# Mutating a nanobody against 5-formyltetrahydrofolate cyclo-ligase

The target is 5-formyltetrahydrofolate cyclo-ligase from Exiguobacterium.

Target sequence: MLDKQTLRHAVHEQIRLLENRAVADAAIIHTVAALPEWRDAESVALTLSFGLEVDTRPLIHLAWQAGKTVLVPKVTKAGLTFHPLKSFDDVEPGVMGILEPTTPRVDASVDLCVVPGRVFDRCGYRIGWGGGYYDRFLTTYPGRTLSIAYDVQVLPEIPIESHDIPVELIVTERELIRCMQSSS

Starting nanobody, numbered sequentially: DVQLVESGGGLVQPGGSLRLSCAASGFTSDFLADGWFRQAPGKEREFIGAINTRVGSTYYADSEQGRFTISRDNSKNTLYLQMNSLRPEDTAVYYCAKSYSLGPGFRFPDEYDYWGQGTLVTVSS

A model of the two together, with the target as the first chain:
């Protein structure tokens, strides 16, 4: 089993070599928009994508067009908090220039959480952000989970730790994966 | 393939200054965060500070704010750490690191994709 850093590097190189990422992004967005999990959600949590990630901005626009509440996560010492995003004027650069919401946190439930990651397996486990913020959040989160990724980000196996929480769905430009879920 | 090489370490007296360099080779334009860490004998790698490679914003560990400055020279693909007012407790191997991501975990070694071999700084009278 390759270590997490080696896998992140190998996957990053594969994404950099992709042709037609805009076409792949559009295919991913169309599949997500057709999901019952998306259509039924009144509130969705989404990150603002960076670099070579699947672009989340079209999903944000679709959520607004459908009248959904869009929430953006912010990392705090106590974990993830969620903040309304009604326009892109609702974010400012914060620590290290990372875009952070300027709106007050809300305690509203999140119906669908779009969980970021850099590498996935077909069981819904992820290698992604350091610090384990999403794994801790997901431990008590009762809503639905989805990740969007390029096909090259989904590997046959990845290193898994005992406290990792898998996502329920992965959408790539090639397929929808409905992952087997187990309690941890 | 990306390689990082630190230099500029050495022996310095308390109160002195050093500038460390981290020269990068290979394809580096996709990195979003550059960091400096250090490791004293018997301790875990300690975060010193980081810089956002796109906009130049910096963040420093609370204990090092004001004494250390991170900068980059994009034309030479080189990251710097200027260390002033050095103390014996600054004795450590200093590492540079680069990450393809920029998220709240930038303070943690697990976020970084490439590391240099390290350069030893000894602060002793």
């Amino acid at each position: 089993m390759l270590d997490k850093q080696t896998l992140r590097h190998a996957v990053h190189e594969q994404i950099r070599l992709l042709e037609n990422r805009a076409v792949a992004d559009a295919a991913i967005i169309h599949t997500v928009a057709a999901l019952p999990e998306w259509r039924d959600a009144e509130s969705v949590a989404l990150t603002l994508s960076f670099g070579l990630e699947v672009d989340t901005r079209p999903l944000i626009h679709l959520a607004w067009q459908a009248g959904k509440t869009v929430l953006v996560p912010k990392v705090t010492k106590a974990g993830l908090t969620f903040h309304p995003l009604k326009s892109f004027d609702d974010v400012e650069p914060g620590v290290m220039g990372i875009l952070e919401p300027t709106t007050p946190r809300v305690d509203a439930s999140v119906d669908l959480c779009v969980v970021p990651g850099r590498v996935f397996d077909r069981c819904g486990y992820r290698i992604g952000w350091g610090g384990g913020y999403y794994d801790r959040f997901l431990t008590t989160y009762p809503g639905r989970t989805l990740s969007i990724a390029y096909d090259v980000q989904v590997l046959p196996e990845i290193p898994i730790e005992s406290h990792d929480i898998p996502v329920e769905l992965i959408v790539t430009e090639r397929e929808l994966i409905r992952c087997m879920q187990s309690s941890s | 393939d990306v390689q990082l090489v630190e230099s500029g370490g050495g022996l310095v007296q308390p109160g002195g200054s050093l500038r460390l360099s981290c020269a990068a080779s290979g394809f580096t334009s996709d990195f979003l965060a550059d960091g400096w860490f250090r490791q004293a004998p018997g301790k875990e790698r300690e975060f010193i500070g980081a810089i956002n490679t796109r906009v130049g914003s910096t963040y420093y560990a609370d204990s090092e704010q004001g004494r250390f400055t991170i900068s980059r020279d994009n034309s030479k693909n080189t990251l710097y750490l200027q260390m002033n007012s050095l103390r014996p407790e600054d004795t450590a191997v200093y590492y540079c690191a680069k990450s393809y991501s920029l998220g709240p975990g930038f303070r943690f070694p697990d976020e970084y994709d490439y590391w240099g071999q390290g350069t030893l700084v000894t602060v002793s009278s």

Nothing here is measured in a lab: all structures and outcomes are computed predictions.

## CDR3 charge and packing

Relative to the starting design, our first parent, would D113K be expected to raise or lower binding? Lower it sharply, most likely. The binder's Asp113 forms salt bridges with target Arg8 and Arg118. Lysine probably repels both, though the variant cannot be placed reliably on the target.

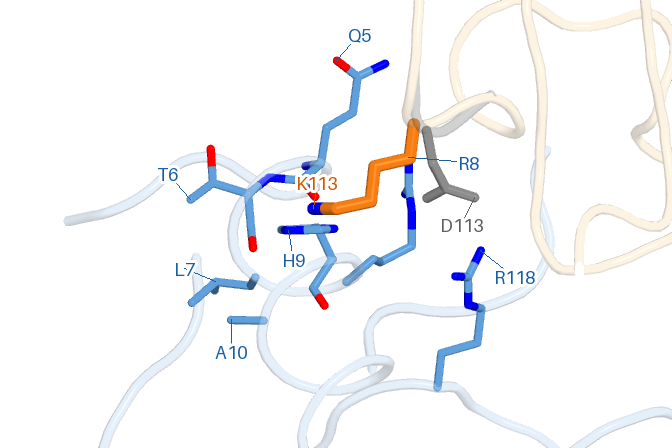
D113K overlaid on the parent's pose near target Arg8 and Arg118, with the old side chain gray, the new one orange and target residues blue. In every panel, a dashed line is a polar contact in that particular model; some don't hold up in repeat predictions, and the text doesn't count them.

Is the F106E variant worth pursuing for binding? No, it is predicted to bind far worse. The binder's Phe106 rests against Val95, Met96 and Ile98 of the target. The variant has no dependable pose, but a charged glutamate presumably suits this hydrophobic patch poorly.

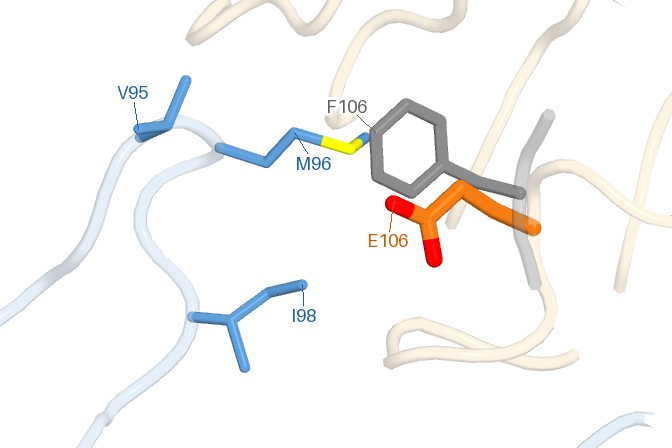
F106E beside target Val95, Met96 and Ile98.

## Around target His12, Met96 and Arg118

Good or bad for binding: Y59F+Y100L? Neither, by prediction, so the parent stays. In CDR2, Phe59 keeps the tyrosine's contacts with target Val95 and Met96, while Leu100 in CDR3 still meets target His12. CDR1 loses some contacts as the binder's Phe108 gains one with target Tyr133.

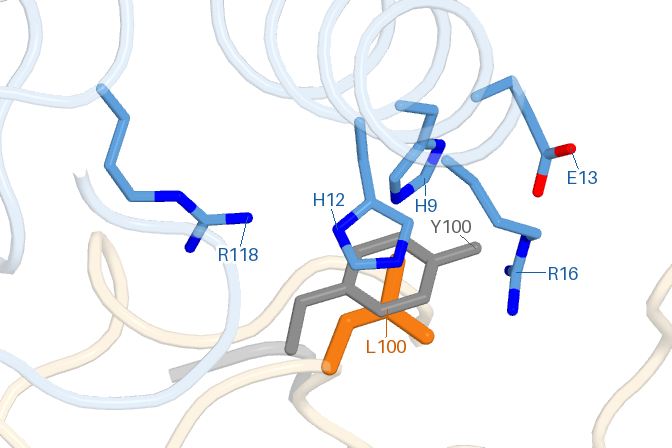
Y100L near target His9, His12 and Glu13.

In the computational model, does D30S tighten or loosen the complex? Neither, and it is not kept. Asp30 in CDR1 hydrogen-bonds to target His12 and forms a salt bridge with target Arg16, whereas serine makes no lasting contact. Those bonds may be dispensable, or offset by gains such as a salt bridge from binder Asp62 to target Lys77.

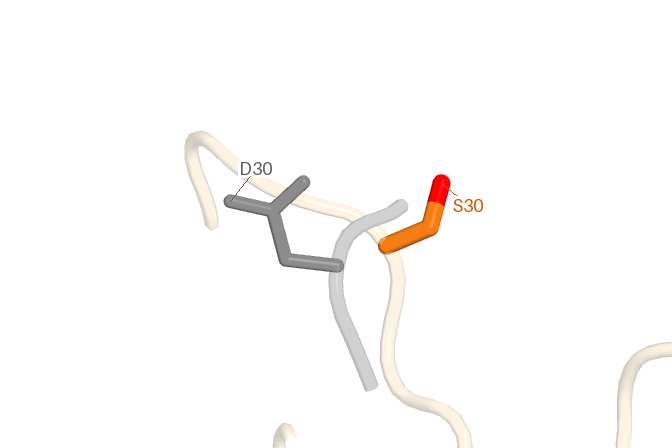
D30S, with the parent superimposed on the variant's pose.

Would S99D be expected to raise or lower binding relative to the parent? Most likely neither, so the parent stands. Ser99 in CDR3 only grazes target Arg118, and aspartate forms a salt bridge with it. CDR1 meanwhile loses contacts with target His12 and Arg16, which may cancel any benefit.

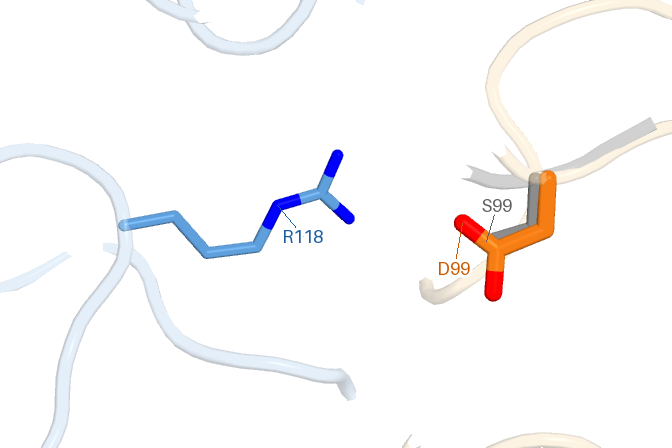
S99D beside target Arg118.

Is T58K worth pursuing? Not for binding, which is predicted to stay about the same. Threonine and lysine at this CDR2 position both just brush target Met96, which offers a positive charge no obvious partner.

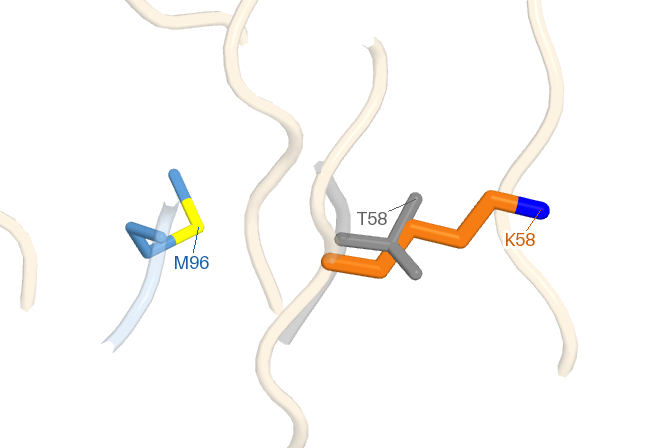
T58K beside target Met96.

## The target helix at His9

Good or bad for binding: Y114R? Good, by prediction, and this becomes the parent. Tyr114 in CDR3 lies against target His9 and hydrogen-bonds to it, while arginine keeps only the packing. The binder's Asp1 and Tyr100 now hydrogen-bond to that histidine, so the gain may come from rearranged neighbours.

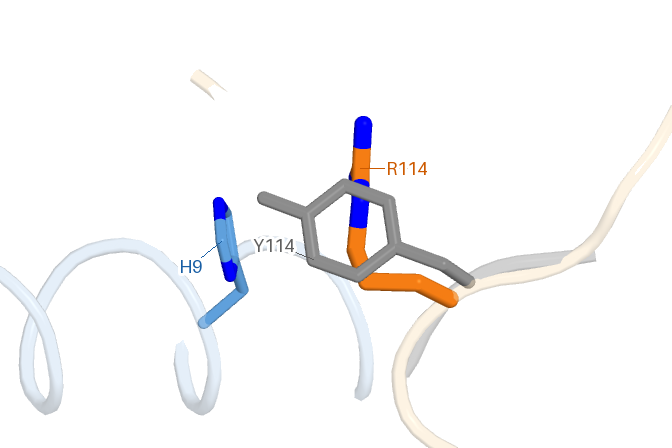
Y114R beside target His9.

## The target loops at Met96 and Trp129

Does S57L tighten or loosen the modelled complex? Neither, so CDR2 keeps Ser57. Both side chains touch target Met96, but with leucine the binder's Ala50 and Asn52 stop packing there. The larger residue seems merely to trade contacts.

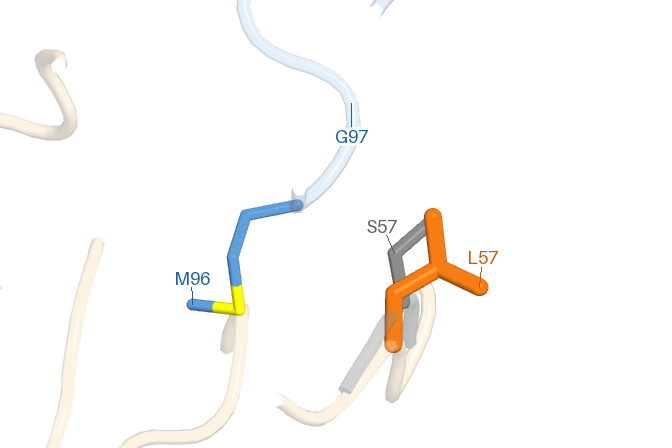
S57L near target Met96 and Gly97.

Would L32I+G103Y be expected to raise or lower binding? It would likely leave binding unchanged, and neither mutation is kept. Leu32 in CDR1 touches target Phe50, a contact isoleucine loses. In CDR3, Gly103 hardly reaches target Ile98, whereas tyrosine lies against target Trp129. Loss and gain may balance.

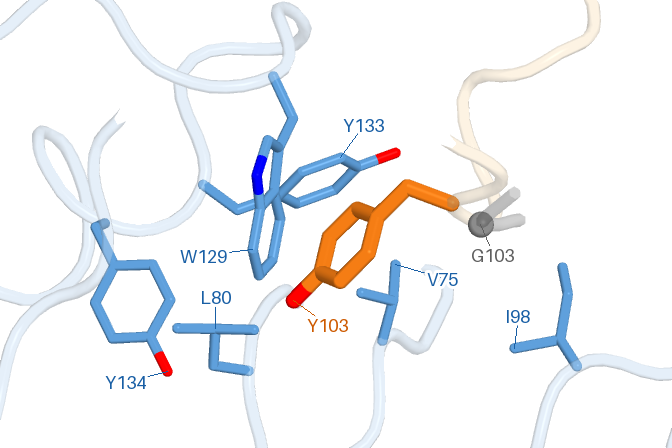
G103Y near target Ile98, Trp129 and Tyr133.

Is the A33V+E111Y variant worth pursuing? Yes, it is predicted to bind better and becomes the parent. Val33 in CDR1 reaches target Met96, adding hydrophobic contact where alanine had no stable partner. In CDR3, Tyr111 only skims target Trp129 and Gly130, much as glutamate does in the previous parent. Neither mutation is tried alone, so the credit belongs to the pair.

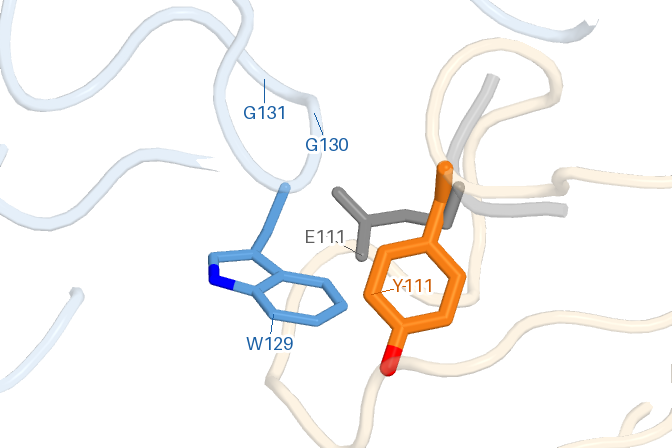
E111Y near target Trp129, Gly130 and Gly131.

## Across the CDR3 and CDR2 surfaces

Good or bad for binding: Y100L+P104F? Bad, by prediction, so both are dropped. The binder's Tyr100 hydrogen-bonds to target His9 and Glu13, which leucine cannot do. Phe104 keeps the proline's contacts with target Val75 and Ile98 and adds Val95. Y100L was part of a neutral pair before the His9 bond formed, so tyrosine may matter more now, but replacing the rigid proline could also be responsible.

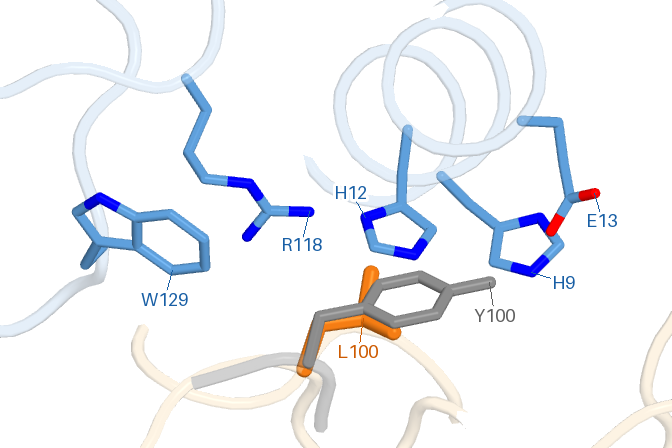
Y100L among target His9, His12, Glu13 and Arg118.

In the model, does S101D tighten or loosen the complex? It loosens it, and the parent stays. Ser101 in CDR3 sits against target Phe50 and Trp129. Aspartate keeps both contacts and adds a salt bridge to target Arg118, but placing a charge beside two aromatic rings may cost more than the bridge returns.

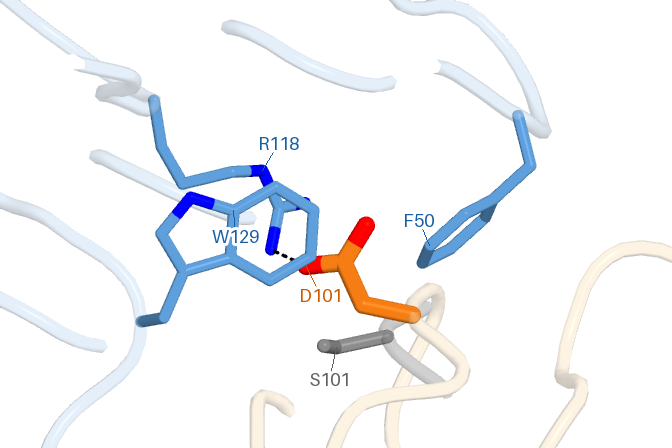
S101D among target Phe50, Arg118 and Trp129.

Would Y59F alone be expected to raise or lower binding? Most likely neither, and the binder keeps Tyr59. Either ring covers target Val95 and Met96, suggesting that the hydroxyl contributes little.

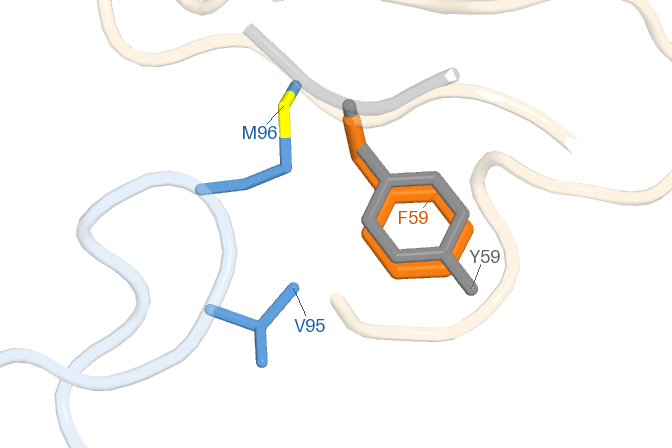
Y59F beside target Val95 and Met96.

Is Y112I+D113S worth pursuing? No, its predicted binding is far worse. Binder position 112 makes only glancing contact before and after. At 113, salt bridges to target Arg8 and Arg118 give way to a hydrogen bond with Arg118 and a backbone hydrogen bond to target Gln5. Losing the negative charge is a plausible cause, consistent with D113K, although this round does not isolate it.

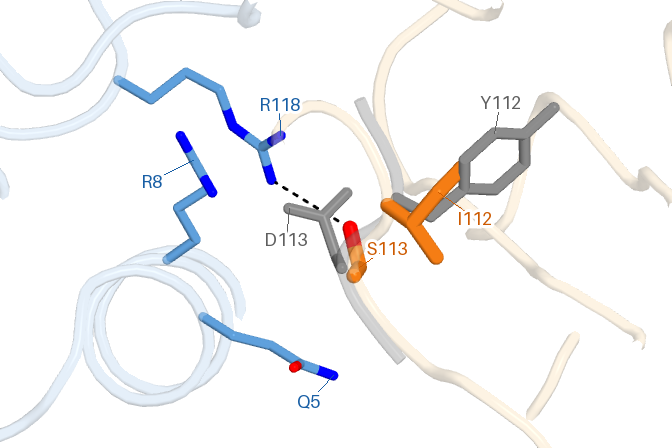
Y112I+D113S near target Gln5, Arg8 and Arg118.

## CDR3 beside target Trp129 and Ile98

Good or bad for binding: S101G? Good, by prediction, and it is carried forward. Glycine largely gives up the serine's contacts with target Phe50 and Trp129, while the binder's Tyr100 and Tyr111 settle against that tryptophan. Removing the side chain may give them room or backbone freedom to do so. The gain comes even though binder Asp113 loses its salt bridge to target Arg8.

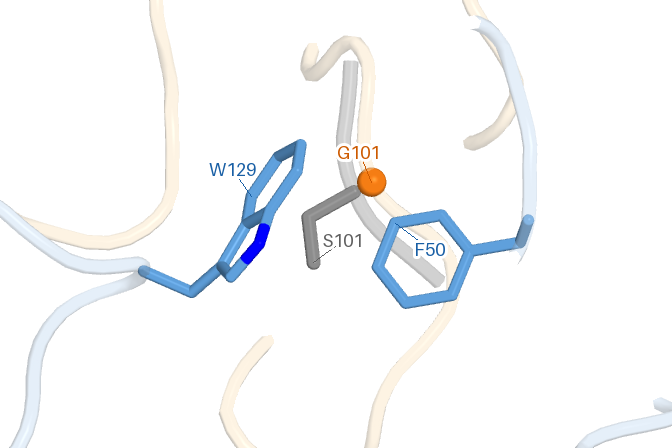
S101G beside target Phe50 and Trp129.

Does D110Y tighten or loosen the computed complex? Neither, so the binder keeps Asp110. Its backbone hydrogen bond to target Arg8 survives the mutation. Tyrosine exchanges a hydrogen bond to the backbone of target Gly131 for packing along target Trp129, Gly130 and Gly131, apparently an even trade.

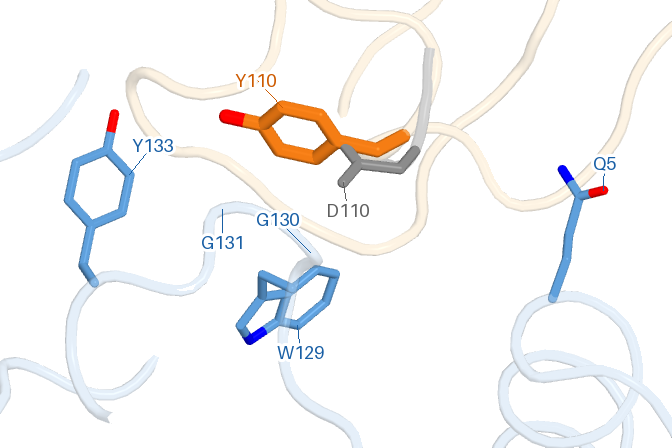
D110Y near target Trp129, Gly130 and Gly131.

Relative to the parent, would F106W be expected to raise or lower binding? Lower it, most likely, so it is dropped. Like phenylalanine, tryptophan contacts target Val95, Met96 and Ile98, but binder Pro104 loses its contact with Ile98. The larger ring may crowd the loop.

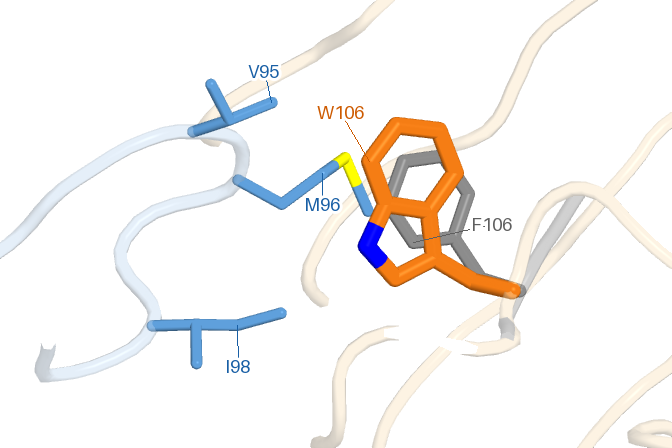
F106W beside target Val95, Met96 and Ile98.

## The whole interface

The best design carries A33V+S101G+E111Y+Y114R and is predicted to bind far better than the start.

Final sequence: DVQLVESGGGLVQPGGSLRLSCAASGFTSDFLVDGWFRQAPGKEREFIGAINTRVGSTYYADSEQGRFTISRDNSKNTLYLQMNSLRPEDTAVYYCAKSYGLGPGFRFPDYYDRWGQGTLVTVSS

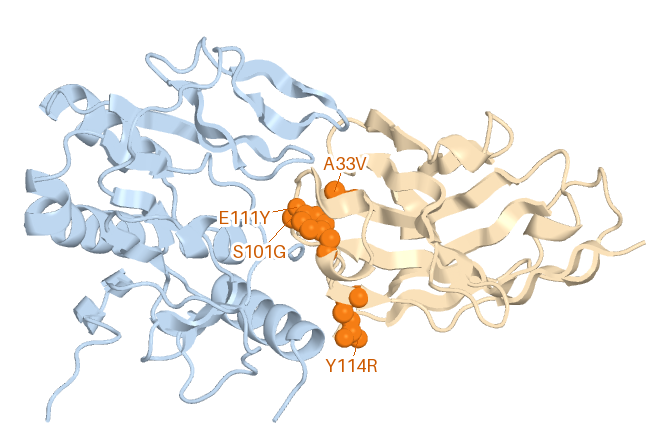
The final complex, with the target pale blue, the binder pale orange and side chains that differ from the start as orange spheres.

The predictions favor hydrophobic cover for the target's Val95, Met96 and Ile98. Binder position 106 does best with phenylalanine, ahead of both a charged residue and a larger ring, while either tyrosine or phenylalanine serves at 59. Val33 joins this patch, though it is supported only in combination with Tyr111.

Elsewhere on the binder, they favor aspartate at 113 facing target Arg118, glycine at 101 beside target Trp129, and arginine at 114 against target His9. Binder Tyr100 and Pro104 are best kept, since replacing them together weakens predicted binding.

The changes to avoid are reversing or removing the charge at binder position 113, putting an acidic residue at 101 or 106, and enlarging the ring at 106. An added salt bridge or extra packing does not by itself promise better predicted binding, as S99D, S101D and D110Y show.